A tyrosine on an exposed loop stands out at the binding site of this target, a protein-tyrosine-phosphatase from Flavobacteriales. The starting design, a helical minibinder of 72 residues, gathers hydrophobic side chains around that ring and also reaches neighboring loops and an acidic stretch of helix.

Target sequence: MTTPSYKILTVCLGNICRSPIAHGLVEHHANSMGITVEVDSAGTIGAHSGNAPDSRSIEIMARHGIDISNQKSRKFKLDDFGYYDLILVMDRSNYEDVVSLARDEDEVSRVKMVISDQDVPDPYYGEADGFKLVYDMLNREIPVWLGGLGR

Starting binder: DVFRIFDEEAGFEEMDDDFFEYMVQVLASLVRRRGGREALERTARELLERFGSRFTREQRRQLRRHFRRLAR

Here is the predicted structure of the unmutated complex.
Amino acid sequence: MTTPSYKILTVCLGNICRSPIAHGLVEHHANSMGITVEVDSAGTIGAHSGNAPDSRSIEIMARHGIDISNQKSRKFKLDDFGYYDLILVMDRSNYEDVVSLARDEDEVSRVKMVISDQDVPDPYYGEADGFKLVYDMLNREIPVWLGGLGR
Amino acid sequence: DVFRIFDEEAGFEEMDDDFFEYMVQVLASLVRRRGGREALERTARELLERFGSRFTREQRRQLRRHFRRLAR
Repeated sequence: MTTPSYKILTVCLGNICRSPIAHGLVEHHANSMGITVEVDSAGTIGAHSGNAPDSRSIEIMARHGIDISNQKSRKFKLDDFGYYDLILVMDRSNYEDVVSLARDEDEVSRVKMVISDQDVPDPYYGEADGFKLVYDMLNREIPVWLGGLGR
Repeated sequence: DVFRIFDEEAGFEEMDDDFFEYMVQVLASLVRRRGGREALERTARELLERFGSRFTREQRRQLRRHFRRLAR
């Protein structure tokens, strides 16, 4: 028995550090769990559009056997509300920015913080340990989200 | 330190507005996480005092907007 197809979008500020890790982890865990999902990622700002993930995100994911190097950043767009069943944002600012674009309560309801009462911190200007922290936080939470699909 | 990022970011006066806004949002988030709301107000004031004449009008607007947003 297969689970229904489900469409997930991961969102952070620039779509180069956090949401690419989340994107790769959704693919990885869904495959391991036998769950059919379609996943993409986006940023609330388009400053890095077209770029690969941050090399430090690529590195931490590669240490765990996951290749995200072919992802390209893009800005969140209004059509994403109609396409994705779940929009997972990394922090409160991401949540507020995405929800501010929502046109009705259905669209608002699709937007969830990946950790309901805690930010996944932006590691861009931090030490390399910040990318490991982001990985650990997301790797813990994403299987929980995937296990809850259709329930 | 946050101020060093601006000292080392050559040509921030010529920086694309979208990238400047990205940088400011990341910096504000970092300042909030390390030193809380009081650090946000202090750091915004110090950035404007130290670099304000070099910031464009839009850059000053973005800096104030995002630091104030996280201080709420």

Every structure and effect on binding here comes from a structure prediction model, so each is a presumably sensible guess rather than a measurement. All edits are to the binder, and each design is made from and compared with the parent sequence, the best one up to that point.

## Design 1: F55M

Q: Binder Phe55 sits in a loop and has no stable contact with the target. What does F55M do?

A: The design is predicted to bind better, and F55M is carried forward. Met55 also stays clear of the target, so contacts do not explain the gain.

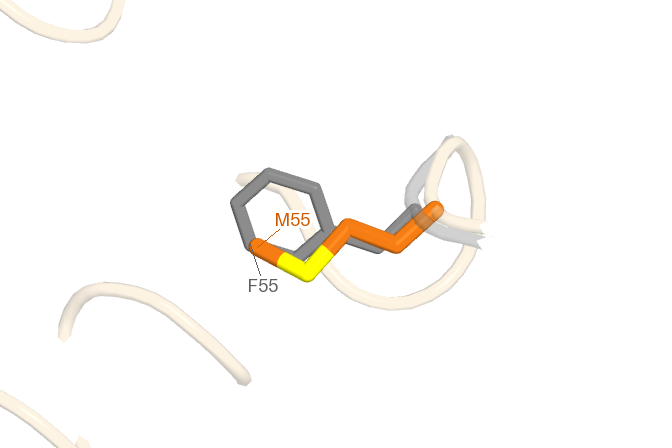
F55M is shown with the old side chain gray and the new one orange; target residues, blue in close-ups, are too distant to appear here. Dashes in these pictures mark polar contacts in a single prediction; the text counts only contacts that most of the models share.

## Design 2: E9Q and M23L

Q: Binder Glu9 in helix 1 grazes target Tyr125, and Met23 in helix 2 rests against the same ring. How do E9Q and M23L fare?

A: This pair is predicted to bind worse. Gln9 gains a hydrogen bond to target Tyr125, and Leu23 still touches the ring. Branched leucine may fit less well than flexible methionine, though either edit could be responsible.

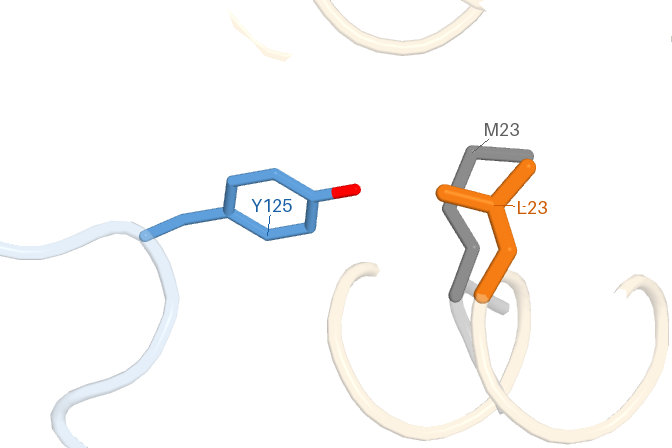
M23L is shown beside target Tyr125.

## Design 3: Y22L and R69T

Q: Binder Tyr22 in helix 2 nestles among target Leu13, Gly14, Ile45, Ala47, His48 and Tyr124. Binder Arg69 in helix 4 lies against target Ser93, hydrogen-bonds to its backbone, and forms salt bridges with Glu96 and Asp97. What follows from Y22L and R69T?

A: Predicted binding is far worse, and the binder cannot be placed reliably. Losing both a broad aromatic ring and a positive charge probably removes anchors, but their shares cannot be separated.

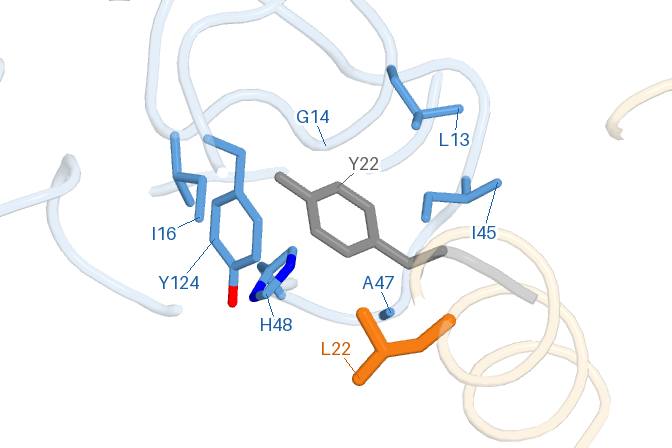
Y22L is shown among target Leu13, Gly14, Ile16, Ile45, Ala47, His48 and Tyr124.

## Design 4: D18K and R69N

Q: Binder Asp18 in helix 2 touches target Ala47, while binder Arg69 pairs with the target's acidic helix. What happens with D18K and R69N?

A: The result is predicted to bind far worse. Lys18 still meets target Ala47, but binder Tyr22 no longer does, and Asn69 has no lasting partner. Short, neutral asparagine cannot replace the salt bridges, a likely cost, although the charge reversal at 18 may contribute.

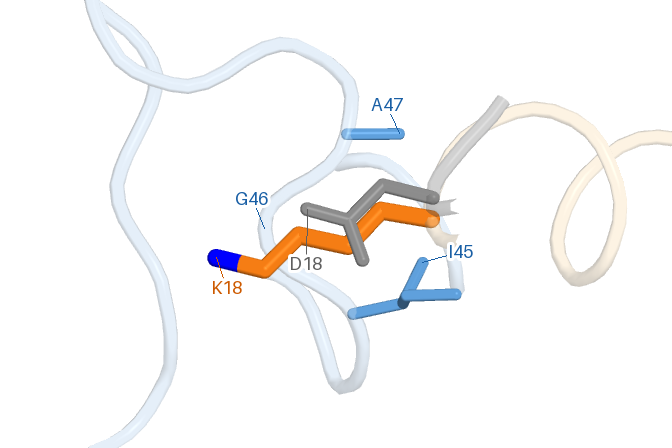
D18K appears with target Ile45, Gly46 and Ala47.

## Design 5: E9D and R33K

Q: Binder Glu9 brushes target Tyr125, and binder Arg33 in helix 2 leans on target Pro121. E9D and R33K shorten both side chains while keeping their charges. What is the effect?

A: Conservative as the edits look, the design is predicted to bind far worse. No dependable bound arrangement emerges, and the modest original contacts do not explain so large a loss.

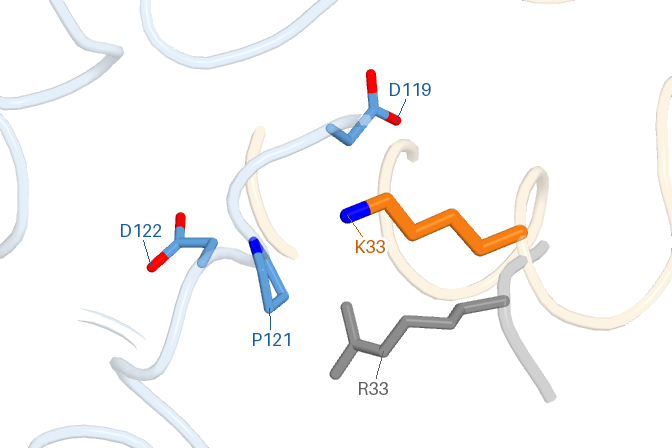
R33K is drawn near target Asp119, Pro121 and Asp122.

## Design 6: E21V and V26D

Q: In binder helix 2, Glu21 lies against target Ile45, and Val26 against target Asp122 and Tyr125. How does the binder respond to E21V and V26D?

A: It is predicted to bind much worse, with its position on the target uncertain. A carboxylate at 26 would plausibly repel target Asp122, though a cost from E21V cannot be excluded.

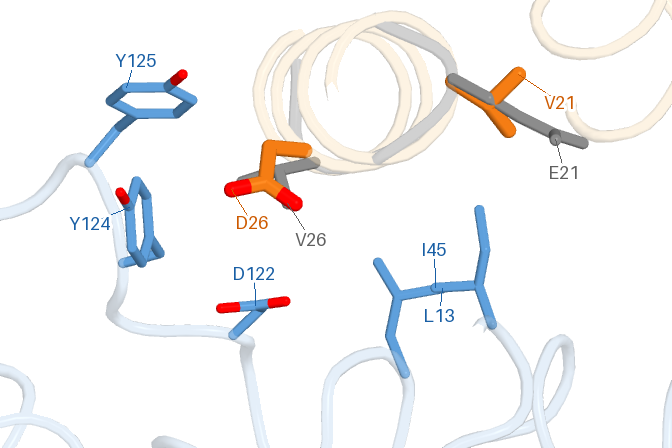
V26D and E21V are laid onto the parent's pose, with target Leu13, Ile45, Asp122, Tyr124 and Tyr125.

## Design 7: Q25R

Q: Binder Gln25 in helix 2 touches target Leu13. What comes of the longer, positively charged side chain in Q25R?

A: The design is predicted to bind about as well as the parent sequence, which stays in place. Arg25 keeps target Leu13 and adds a hydrogen bond to Ser93 and a salt bridge to Asp97, while binder Glu21 loses target Ile45. That loss, or the cost of stripping water from charged groups, may offset the new bonds.

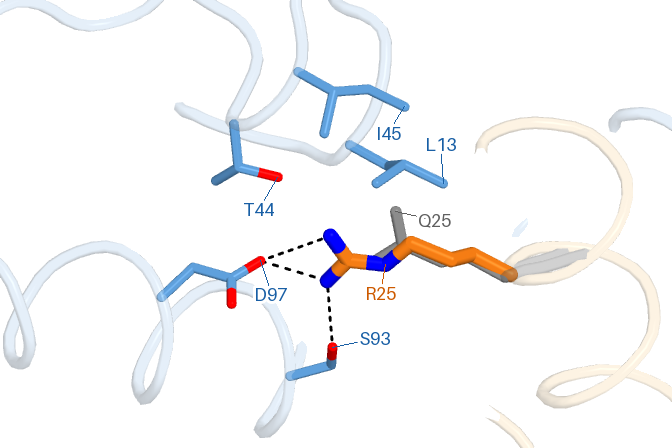
Q25R is shown with target Leu13, Thr44, Ile45, Ser93 and Asp97.

## Design 8: Q25L and R69M

Q: Binder Gln25 meets target Leu13, and binder Arg69 engages target Ser93, Glu96 and Asp97. What if Q25L and R69M make both positions hydrophobic?

A: Binding is predicted to be far worse. Leu25 keeps the contact with target Leu13, but Met69 holds on to nothing. This suggests that a long side chain without charge is insufficient at the acidic helix, although R69M is not tested alone.

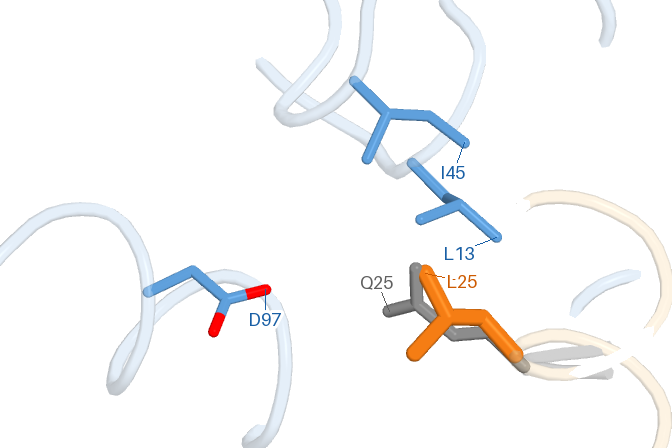
Q25L appears beside target Leu13, Ile45 and Asp97.

## Design 9: Y22N and R33K

Q: Binder Tyr22 fills the pocket around target Leu13, His48 and Tyr124, and binder Arg33 touches target Pro121. Where do Y22N and R33K lead?

A: They give a design predicted to bind far worse, with no trustworthy placement. Small, polar asparagine probably leaves the pocket underfilled, but R33K also features in the loss in design 5 and may share the blame.

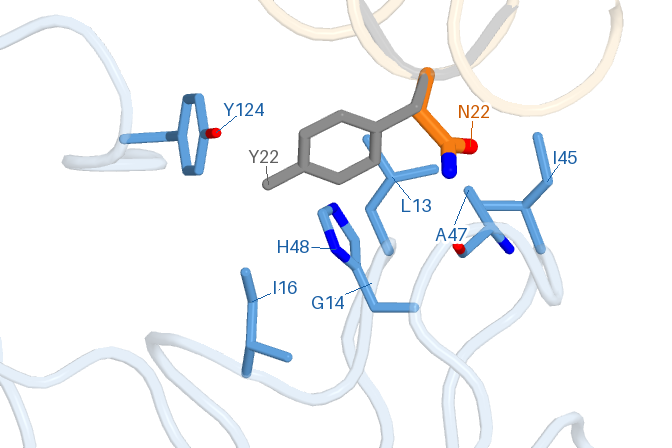
Y22N is overlaid on the parent's pose among target Leu13, Gly14, Ile16, Ile45, Ala47, His48 and Tyr124.

## Design 10: F19M and L27Y

Q: In binder helix 2, Phe19 contacts target His48 and Tyr124, and Leu27 contacts target Tyr125. What do F19M and L27Y do together?

A: The combination is predicted to bind worse. Met19 touches target Ala47 and His48, and Tyr27 stays on target Tyr125. Binder Val26 now reaches target Tyr124, and binder Arg33 hydrogen-bonds to the backbone of target Asp122. These contacts offer no clear reason for the decline.

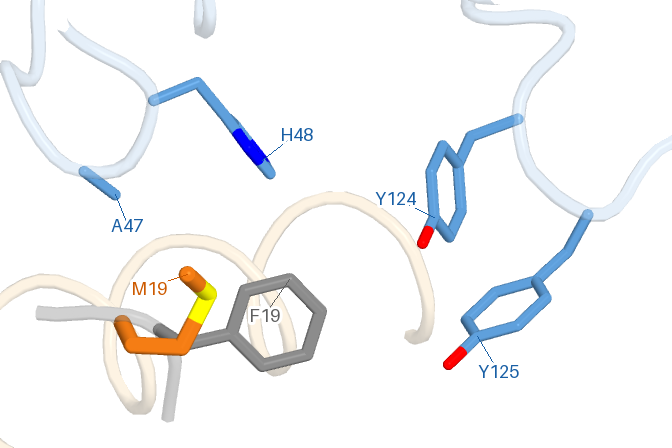
F19M is drawn with target Ala47, His48, Tyr124 and Tyr125.

## Design 11: I5S and R33H

Q: Binder Ile5 in helix 1 sits against target Tyr125, and binder Arg33 against target Pro121. How do I5S and R33H turn out?

A: The binder is predicted to bind far worse and has no well-defined docking position. Serine may strip useful hydrophobic cover from target Tyr125, though the histidine's part is unresolved.

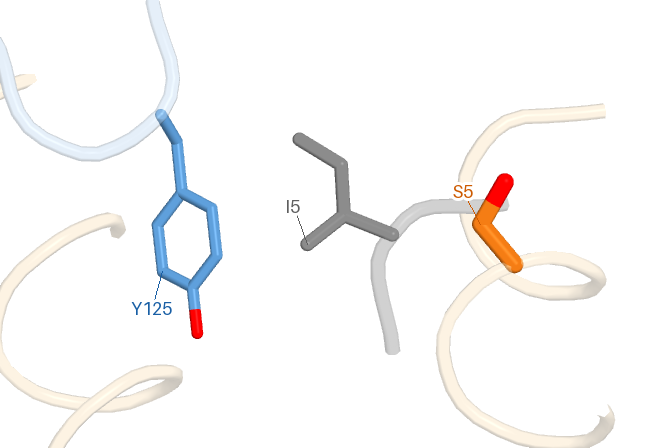
I5S is superimposed on the parent's pose next to target Tyr125.

## Design 12: Y22H and M23L

Q: Binder Tyr22 occupies the pocket between the target's loops, and binder Met23 touches target Tyr125. What is expected of Y22H with M23L?

A: This design is predicted to bind far worse. His22 keeps target Leu13, Ile45 and Tyr124 but loses Gly14, Ala47 and His48. Leu23 remains on target Tyr125, while binder Glu21 loses target Ile45. The smaller, more polar ring probably fills the pocket poorly, and M23L may add to the cost.

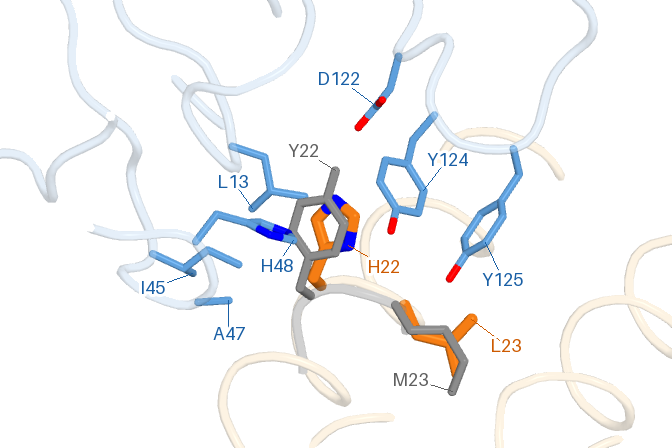
Y22H and M23L are shown with target Leu13, Ile45, Ala47, His48, Asp122, Tyr124 and Tyr125.

## Design 13: Y22F and V26S

Q: Binder Tyr22 sits in the same pocket, and binder Val26 touches target Asp122 and Tyr125. What happens when Y22F removes a hydroxyl and V26S adds one?

A: The design is predicted to bind better, and both edits join F55M in the parent sequence. Phe22 keeps the pocket contacts except target Ala47, and Ser26 hydrogen-bonds to target Asp122 while still touching Tyr125. Binder Phe19 gains target Ala47, binder Leu30 gains target Tyr125, and binder Arg33 hydrogen-bonds to the Asp122 backbone. Phenylalanine likely preserves the fit while serine gives the carboxylate a partner, but neither edit can be credited alone.

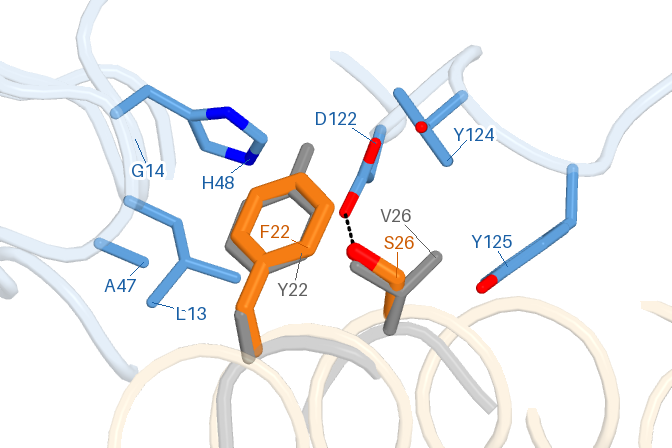
Y22F and V26S appear among target Leu13, Gly14, Ala47, His48, Asp122, Tyr124 and Tyr125.

## Design 14: F19D and R33G

Q: Binder Phe19 now rests on target Ala47 and His48, while binder Arg33 touches target Pro121 and bonds to the Asp122 backbone. What results from F19D and R33G?

A: Predicted binding is essentially unchanged, and the edits are not kept. Asp19 only skims target Ala47, and Gly33 has no persistent contact. Both original side chains seem dispensable in this parent sequence, unless opposing effects cancel.

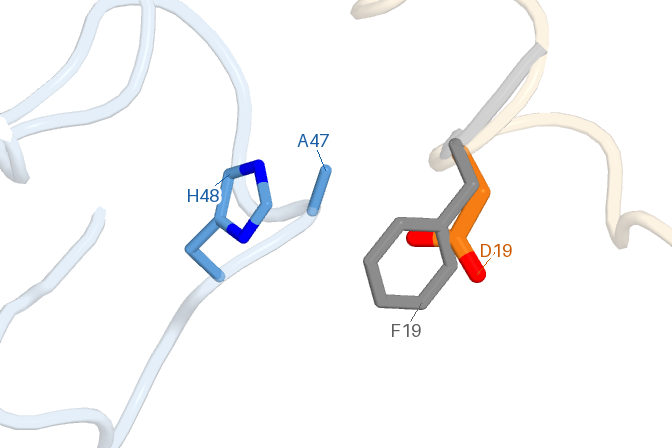
F19D is shown near target Ala47 and His48.

## Design 15: F22A and R69K

Q: Binder Phe22 contacts target Leu13, Gly14, Ile45, His48 and Tyr124, and binder Arg69 still holds target Ser93, Glu96 and Asp97. How do F22A and R69K compare?

A: The edited binder is predicted to bind far worse, and its bound position is unresolved. Alanine's methyl group would leave the pocket largely empty. Lysine keeps the charge but may not reproduce arginine's hydrogen bonds, so both edits could matter.

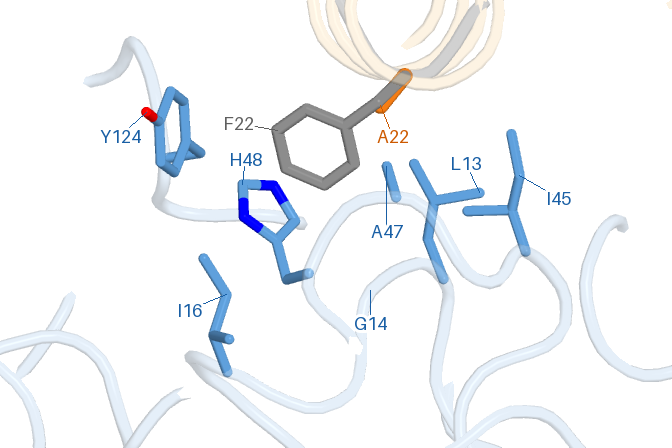
F22A is laid onto the parent's pose with target Leu13, Gly14, Ile16, Ile45, Ala47, His48 and Tyr124.

## Design 16: L27W

Q: Binder Leu27 lies against target Tyr125. What does the much larger side chain of L27W do?

A: The design is predicted to bind about the same, so leucine stays. Trp27 also meets target Tyr125, and binder Asp18 picks up target Ile45. The position appears to have room for bulk without rewarding it.

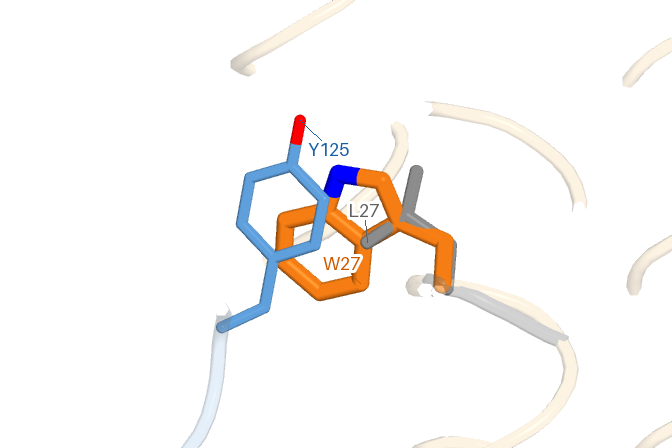
L27W is drawn beside target Tyr125.

## Design 17: F19M and R65Q

Q: Binder Phe19 touches target Ala47 and His48, while binder Arg65 in helix 4 has no regular target partner. What follows from F19M and R65Q?

A: This pair is predicted to bind better, and both edits are carried forward. Met19 touches the same residues and Gln65 still lacks a partner, so contacts leave the gain unexplained. F19M also appears in design 10, but with a different parent sequence and companion edit, so its own effect remains unknown.

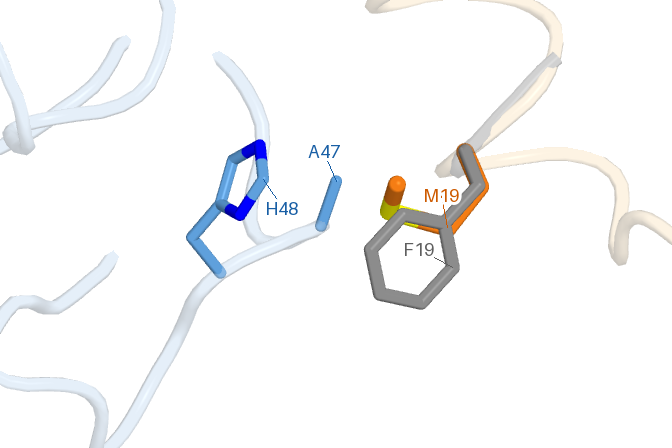
F19M appears with target Ala47 and His48.

## Design 18: L30K

Q: Binder Leu30 in helix 2 rests on target Tyr125. How does L30K fare?

A: It is predicted to bind much like the parent sequence and is not adopted. Lys30 still lies against target Tyr125 and adds a hydrogen bond to its backbone. Lysine's hydrocarbon stem probably stands in for leucine, while the new bond may merely replace one to water.

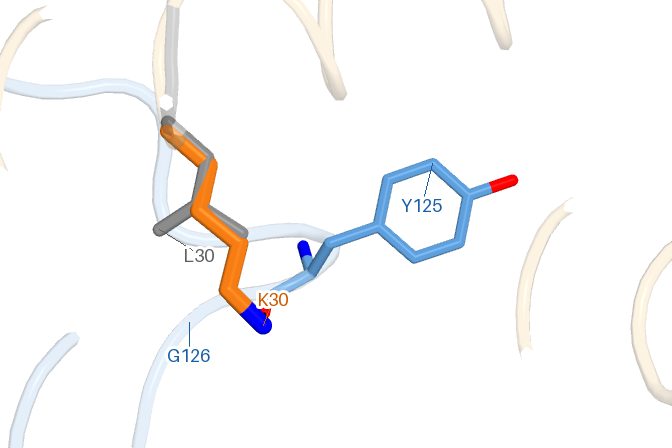
L30K is shown with target Tyr125 and Gly126.

## What the predictions favor

The best overall is design 17, which carries F19M, Y22F, V26S, F55M and R65Q. It is predicted to bind far better than the starting binder, with a confidently modelled interface.

Final binder: DVFRIFDEEAGFEEMDDDMFEFMVQSLASLVRRRGGREALERTARELLERFGSRMTREQRRQLRQHFRRLAR

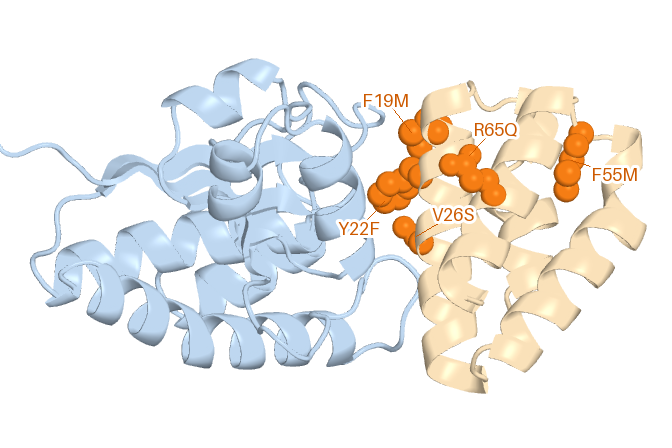
The whole final complex is shown with the target pale blue, the binder pale orange, and side chains that differ from the start as orange spheres.

The predictions favor a binder whose helix 2 sets a six-membered aromatic ring, at position 22, into the pocket lined by target Leu13, Gly14, Ile45, His48 and Tyr124. They also favor arginine at binder position 69, facing target Ser93, Glu96 and Asp97. Both preferences are inferred from paired edits.

Around target Tyr125, the favored design keeps hydrophobic binder residues Ile5, Met23, Leu27 and Leu30, with Ser26 as a small hydrogen-bond donor to target Asp122. Binder Arg34 adds a salt bridge to target Glu127, though no edit tests it. Binder positions 19, 25, 27 and 30 accept some variety, while position 33 gives mixed results.

The predictions argue against smaller side chains at 22, replacing Arg69, a negative charge at 26 and, more tentatively, serine at 5 or leucine at 23. They favor keeping the pocket filled and the acidic helix paired over simply adding polar contacts.